# Shaping a minibinder against a bacterial dehydrogenase domain

The target is a bacterial protein containing a glyceraldehyde 3-phosphate dehydrogenase NAD(P) binding domain, and the sequence used may be one domain of it.

Target sequence: MSVRIAINGFGRIGRMVLREAKKTPNVEIVAINDLVPSDNLAYLLKYDSTHGRFNGEVLAGQNSIEINGKKIECLSEKNPGDLPWSDLKIDFVIESTGLFTTSEKAAEHLKAGAKKVVFQPPQSLPR

The starting design is a helical minibinder of 90 residues: MSEKEEERKAKLREIYEELKKKGDEDEILEALDKYVKEEGMSFKDLRRVLRIAMRMGDIEAAEAILAYLIIYVIENPELLDEYAKLDEEQ

In silico complex, binder last:
Amino acid sequence: MSVRIAINGFGRIGRMVLREAKKTPNVEIVAINDLVPSDNLAYLLKYDSTHGRFNGEVLAGQNSIEINGKKIECLSEKNPGDLPWSDLKIDFVIESTGLFTTSEKAAEHLKAGAKKVVFQPPQSLPR
Amino acid sequence: MSEKEEERKAKLREIYEELKKKGDEDEILEALDKYVKEEGMSFKDLRRVLRIAMRMGDIEAAEAILAYLIIYVIENPELLDEYAKLDEEQ
């Protein structure tokens, strides 16, 4: 079955990950955690691409966005340990805020129920 | 041996130059998918193209390649430790 993914931080990396995941049948983005409201997230996703070039429709709900009829939960928790990763059965959290780039910060996602954490590398990665 | 490595570096640079010419992030992701699936571009090769983009200051390409890599390791979780070790260098 598909791997269930949550994105923590919906900046440029998070949005690009969503674009690639949409093309990848073995993975599913089921939740996004960001302090930005869901209608703003939908707008950012649409506008971040060439106008009208995002494949499919993006609709904002109260605490969700829909992409091609699939619902993604939009969460706004400041503390990763409070996230409902266990209830959502999250396999991987993509940590893309730039704020939680250490193993200590990643551990909060594991305590919240995620099985693994993948984080964006620091600027020194490209060596 | 050294010549083969030099040829590979030159090919990866050409791949980066082709990605650089894309005006759309979705086109970059589609091109990467073709290189991986049709030309056998490896995880190591993807990391090297990422490094080229970062060294060149090409933020758009670097972000697209990184997003591709993130999904790649989620699909190939045996590579997760290798991916994470990049944070431990210098």
């Amino acid at each position: 079955m598909s791997v269930r993914i949550a994105i923590n931080g919906f900046g440029r990396i998070g949005r690009m990950v969503l674009r690639e995941a949409k093309k990848t049948p073995n993975v599913e983005i089921v939740a996004i955690n960001d302090l930005v409201p869901s209608d703003n997230l939908a707008y950012l996703l649409k506008y971040d691409s060439t106008h009208g070039r995002f494949n499919g429709e993006v609709l904002a709900g109260q605490n969700s966005i829909e992409i091609n009829g699939k619902k993604i939960e939009c969460l706004s928790e400041k503390n990763p340990g409070d996230l409902p990763w266990s209830d959502l059965k999250i396999d991987f959290v993509i940590e893309s805020t730039g704020l939680f780039t250490t193993s200590e910060k990643a551990a909060e996602h594991l305590k919240a129920g995620a099985k693994k954490v993948v984080f964006q590398p620091p600027q020194s990665l490209p060596r | 041996m050294s010549e083969k490595e030099e040829e590979r570096k030159a090919k990866l640079r050409e791949i980066y130059e082709e990605l650089k010419k894309k005006g759309d992030e979705d086109e970059i992701l589609e091109a990467l998918d073709k290189y991986v699936k049709e030309e056998g571009m490896s995880f190591k090769d993807l990391r090297r193209v990422l490094r080229i983009a970062m060294r060149m200051g090409d933020i758009e390409a670097a972000e697209a390649i990184l997003a591709y890599l993130i999904i790649y390791v989620i699909e190939n979780p045996e590579l997760l430790d290798e991916y994470a070790k990049l944070d431990e260098e210098q």

The site on the target includes a helix running from R12 to K23, strands bearing hydrophobic residues such as I5, F92, I94 and V118, and loops around H51 and P121. All structures here are models, and the effects on binding are computed estimates that no experiment has tested.

Each round makes one or two swaps in the binder and compares the result with the reference, the best design so far.

## Round 1: E25P and Y68A

Computed for E25P with Y68A: far weaker binding, so the starting design remains the reference.

Binder E25, in helix 2, rests against target M16, and binder Y68, in helix 4, against target E20. The variant cannot be placed reliably on the target. Proline may disturb the local backbone, and alanine gives up a large packing surface, but neither swap is tested alone.

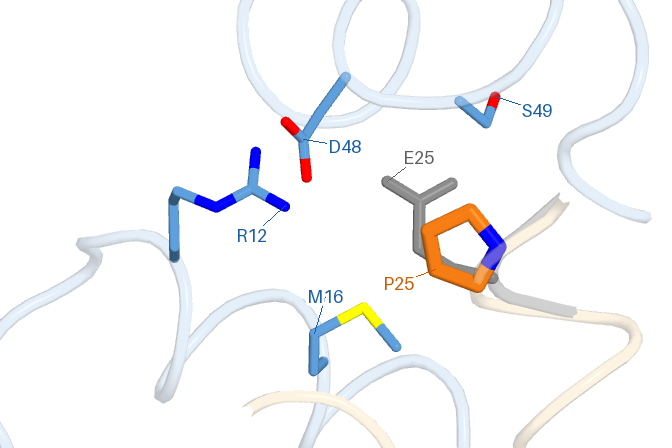
E25P laid onto the earlier pose, with the old side chain gray, the new one orange, and target R12, M16, D48 and S49 blue. Here and below, any dashes link polar atoms that lie close in one sampled model; the text goes by what most predictions agree on, which may be fewer bonds.

## Round 2: L66S

With L66S, the binder is expected to bind more tightly, and it becomes the reference.

In helix 4, leucine touches target I13 and P121. Serine lets go of I13, keeps P121 and hydrogen bonds to target Q123. Binder L50 and I70 also reach P121, and I70 adds target Q120, though binder I74 loses target V3. A small polar side chain probably lets this target loop settle closer.

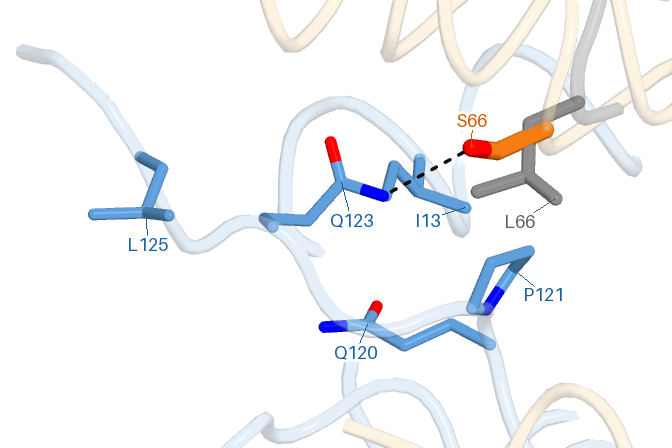
L66S beside target I13, Q120, P121, Q123 and L125.

## Round 3: I74E

The next entry, I74E, is predicted to be a large regression from the reference and is dropped.

This helix 4 isoleucine lies against target I5, F92 and I94. With glutamate, no dependable bound arrangement emerges. The likely reason is the cost of burying a charge on hydrophobic strands.

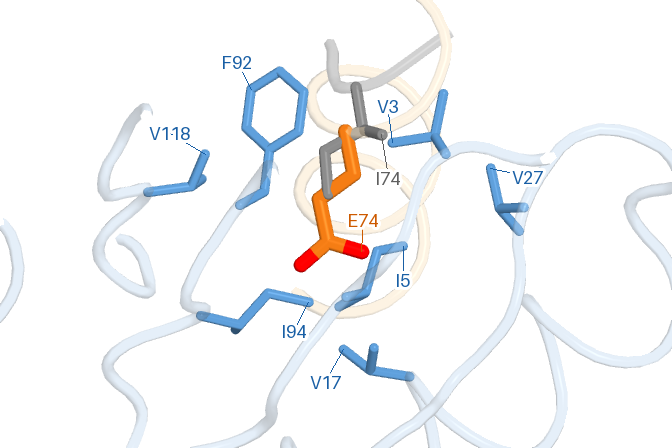
I74E laid onto the earlier pose, near target V3, I5, F92 and I94.

## Round 4: A62N and I71K

Here A62N and I71K are evaluated, and the result is modelled as a looser binder than the reference. Neither is kept.

Both sit in helix 4. Asparagine firms up a marginal contact with target Q123. Binder I71 spans target V17, E20, A21 and T24, whereas lysine keeps only E20, forming a salt bridge. Binder A67 also loses target V17. The new charge pair may not repay the lost nonpolar packing, although A62N could share the blame.

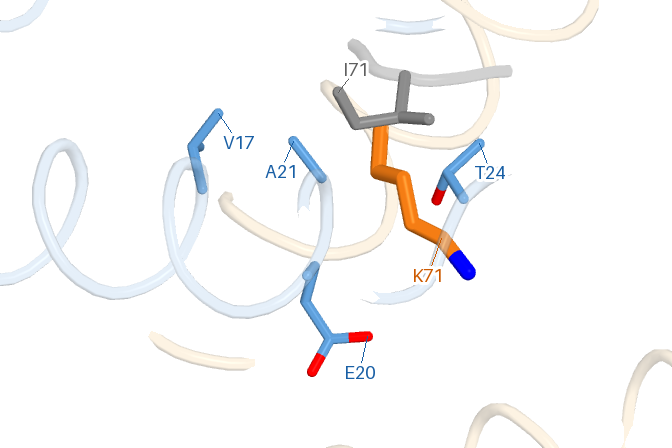
I71K beside target V17, E20, A21 and T24.

## Round 5: Y68F and E75D

Predicted binding strength for the Y68F and E75D variant seems about level with the reference, which stays.

In helix 4, phenylalanine still meets target E20, and aspartate still meets target T24. The tyrosine hydroxyl and the longer acid therefore appear dispensable. Binder D33 no longer sits close to the like charge of target E20, with no evident net benefit.

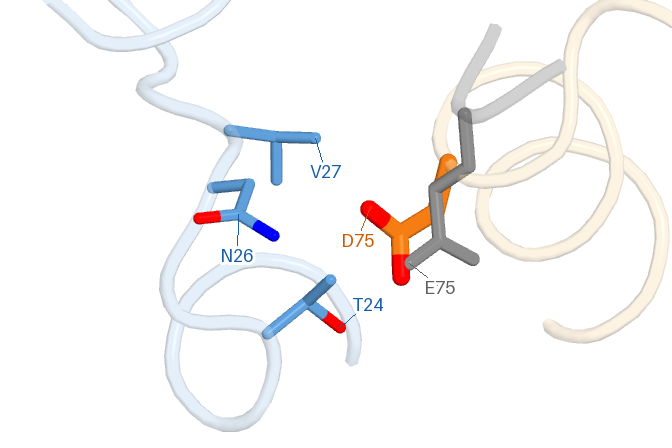
E75D beside target T24, N26 and V27.

## Round 6: E25D and M54K

Computed for E25D with M54K: tighter binding to the target. Both swaps enter the reference.

Binder E25 touches only target M16. The shorter aspartate adds target R19 and H51, a backbone-to-backbone hydrogen bond with H51 and a salt bridge with target R12, despite approaching the negative target D48. In helix 3, M54 only grazes the target, while lysine hydrogen bonds to the backbone of target P122 and lies along Q123 and L125. Binder E60 and A64 also pick up target R12 and M16, respectively. Both swaps plausibly secure a target loop, and the credit cannot be divided.

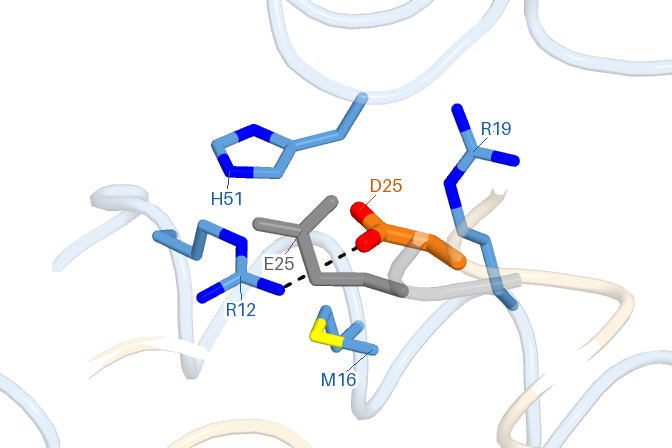
E25D, with the old binder laid onto the new pose, near target R12, M16, R19 and H51.

## Round 7: A67L and L80I

With A67L and L80I, the binder is expected to bind far less tightly, so the reference stands.

In helix 4, A67 faces target M16 and V17, and leucine extends to E20 as well. In helix 5, isoleucine keeps target K116 but loses F92. Binder L29 parts from target R19, and binder L50 from target P121. Leucine may wedge the helices apart where alanine fits snugly, though the lost strand contact could also matter.

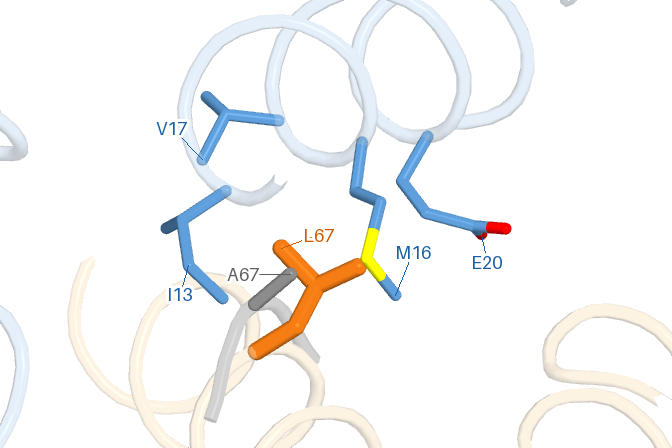
A67L beside target I13, M16, V17 and E20.

## Round 8: L86F and D87L

The entry pairing L86F with D87L is a predicted improvement and becomes the reference.

In helix 5, binder L86 touches target P121 and binder D87 touches target P122. Afterwards F86 has no lasting contact, while L87 covers target F119 and P121. Binder K54 adds a hydrogen bond to the backbone of target S124 and binder Q90 reaches target P122, though binder Y83 loses P121. Leucine suits aromatic and proline rings better than an acid does, which may explain the gain, but neither swap is isolated.

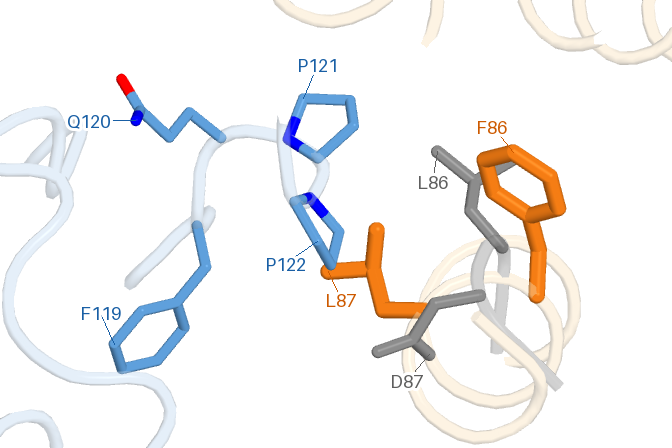
D87L and L86F, with the old binder laid onto the new pose, near target F119, Q120, P121 and P122.

## Round 9: E60D

Now E60D is evaluated, and the modelled binder is about as tight as the reference. The swap is not kept.

Glutamate, in helix 4, leans on target H51. Aspartate adds a hydrogen bond to it and a salt bridge with target R12. These extra contacts bring no evident gain, perhaps because they replace equally good interactions with water.

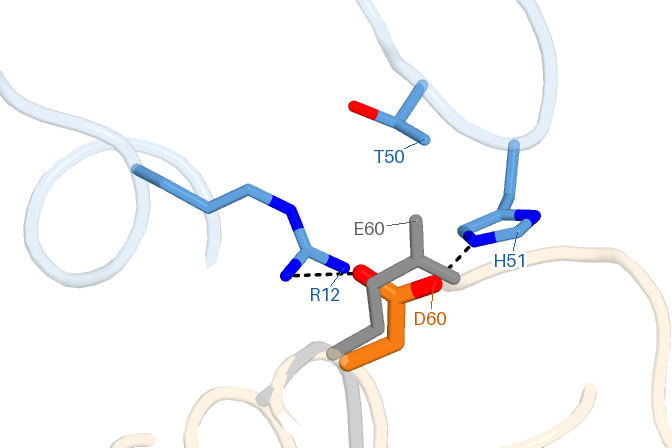
E60D beside target R12, T50 and H51.

## Round 10: D24N

Computed binding strength for the D24N variant seems level with the reference, so aspartate stays.

This binder loop residue only brushes target H51 and G52. Asparagine settles against H51, but neither that contact nor the removal of a charge appears to matter much.

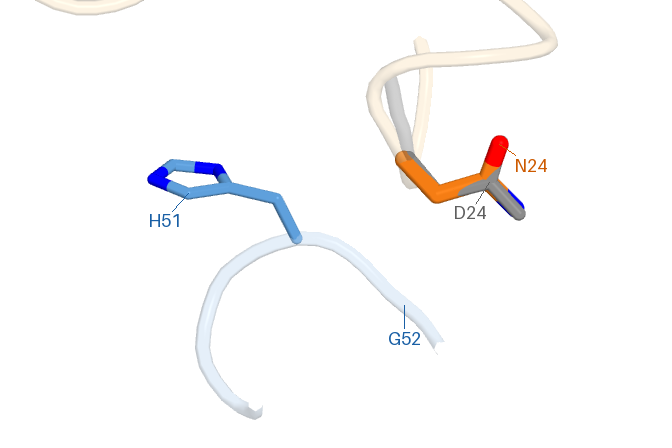
D24N beside target H51 and G52.

## Round 11: I71V and I74V

Computed for I71V with I74V: essentially unaltered binding, and the reference is unchanged.

Each swap trims one carbon from a helix 4 side chain. Position 71 loses target A21 but keeps V17, E20 and T24. Position 74 loses target I5 and I94 but keeps F92. Binder E60 also gains a backbone hydrogen bond with target R12. Set beside rounds 3 and 4, this suggests that nonpolar character matters more here than exact size.

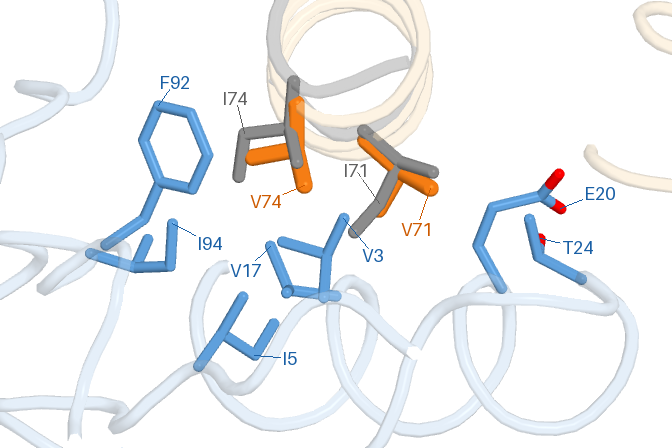
I74V and I71V beside target I5, V17, E20, T24, F92 and I94.

## Round 12: I71V

With I71V alone, the binder is expected to bind about as tightly, and isoleucine is retained.

Valine again holds target V17, E20 and T24 while losing A21. With the swap isolated, we can infer that reaching A21 adds little.

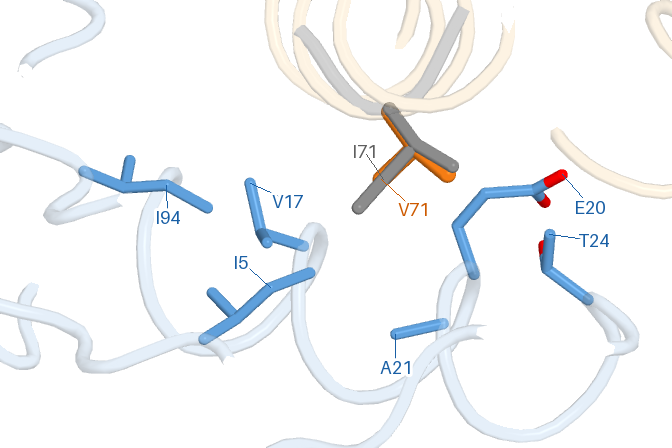
I71V beside target V17, E20, A21 and T24.

## Round 13: E30D

The E30D entry brings no appreciable predicted change from the reference and is not carried forward.

In helix 2, glutamate scarcely reaches target K23, whereas aspartate forms a salt bridge with it. As in round 9, a new charge pair need not pay, possibly because water competes for both partners.

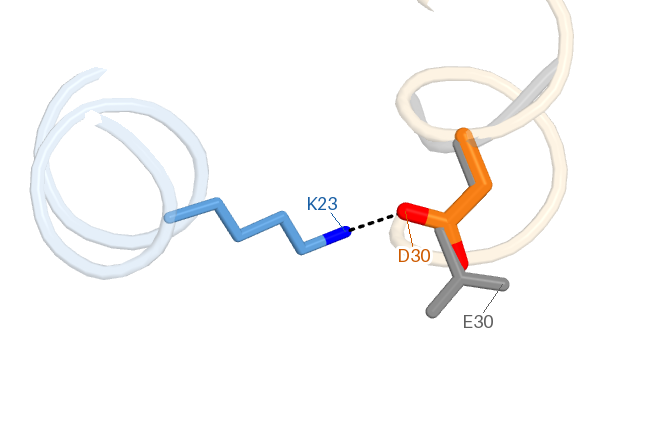
E30D beside target K23.

## Round 14: D25N and A67I

Under evaluation are D25N and A67I, which give a far looser predicted binder than the reference. Both are discarded.

Asparagine keeps only target M16, giving up the aspartate's contact with R19 and its hydrogen bonds to H51. Isoleucine at binder position 67 spreads beyond target M16 and V17 to I13 and E20, while binder L29 loses M16. As in round 7, bulk at 67 may force the helices apart, but release of the target's H51 loop is also a credible cause.

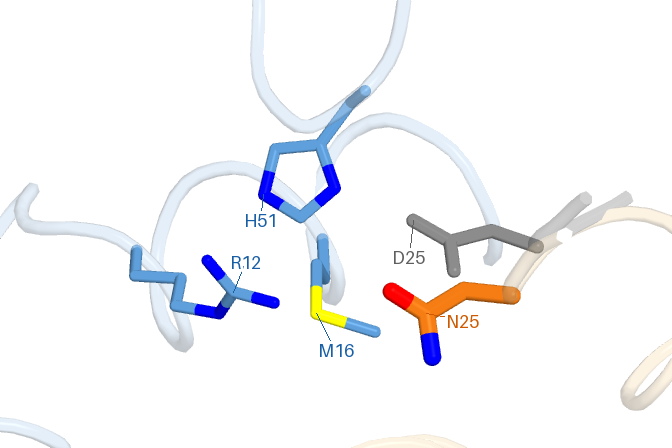
D25N, with the old binder laid onto the new pose, near target R12, M16 and H51.

## Round 15: E63D and L69P

Modelled binding strength for the E63D and L69P variant seems far lower than for the reference, which stays.

Aspartate preserves the salt bridge with target R12 but loses the glutamate's contact with target I13. Binder L69 has no consistent target contact, and proline only skims target P121. Binder K54 trades its hydrogen bonds to the backbone of target P122 and S124 for one to Q123. Proline lacks the amide hydrogen a helix needs, so it probably distorts helix 4, although E63D may contribute.

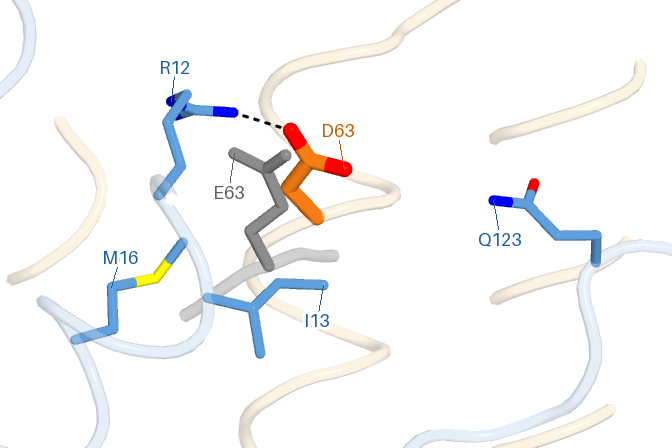
E63D beside target R12, I13, M16 and Q123.

## Round 16: L29Y and L50I

Computed for L29Y with L50I: far weaker binding, and neither swap is kept.

In helix 2, L29 lies across target M16, R19 and E20, while tyrosine retains only E20. In helix 3, position 50 touches target P121 either way. Binder D26 loses its salt bridge with target R19, and binder K54 shifts a hydrogen bond from the backbone of target P122 to Q123. The ring may be too large for its place, but an effect of L50I cannot be excluded.

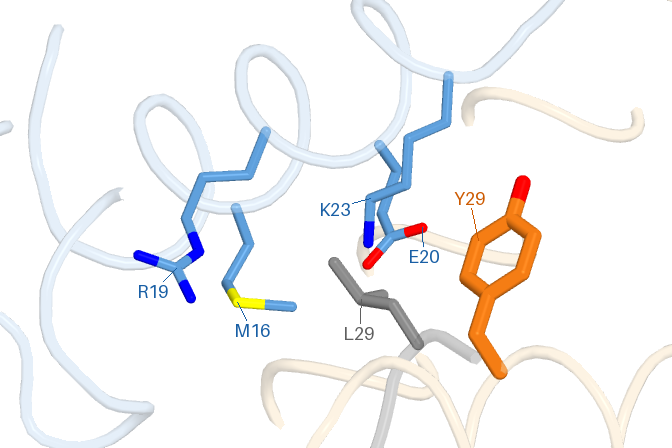
L29Y beside target M16, R19, E20 and K23.

## The resulting design

The best design is that of round 8, carrying E25D, M54K, L66S, L86F and D87L. It is predicted to bind far better than the start, with a confidently modelled interface.

Final sequence: MSEKEEERKAKLREIYEELKKKGDDDEILEALDKYVKEEGMSFKDLRRVLRIAKRMGDIEAAEAISAYLIIYVIENPELLDEYAKFLEEQ

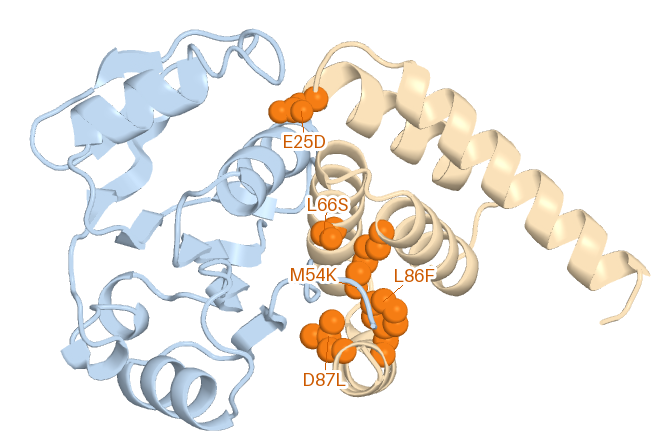
The whole final complex, with the target pale blue, the binder pale orange and side chains that differ from the start as orange spheres.

## What this target wants

The predictions favor a nonpolar face on binder helix 4, with A67, I70 and I71 against the target helix, and I70 and I74 on the strands. Valine is tolerated at 71 and 74. Binder L29 and E63 flank this core, the latter pairing with target R12.

Around the target's P121 loop, the favored binder has a small polar serine at 66, a lysine at 54 that reaches the target backbone, and a hydrophobic leucine at 87. Aspartate at binder position 25 holds the target's H51 loop. Of these, only the serine is tested alone. Further polar adjustments at binder positions 24, 30 and 60 offer no predicted gain.

The clearest thing to avoid is a buried acid at binder position 74. With less certainty, since they come in paired swaps, the predictions also disfavor lysine at 71, bulk at 67, tyrosine at 29, proline or asparagine at 25, and proline within helix 4.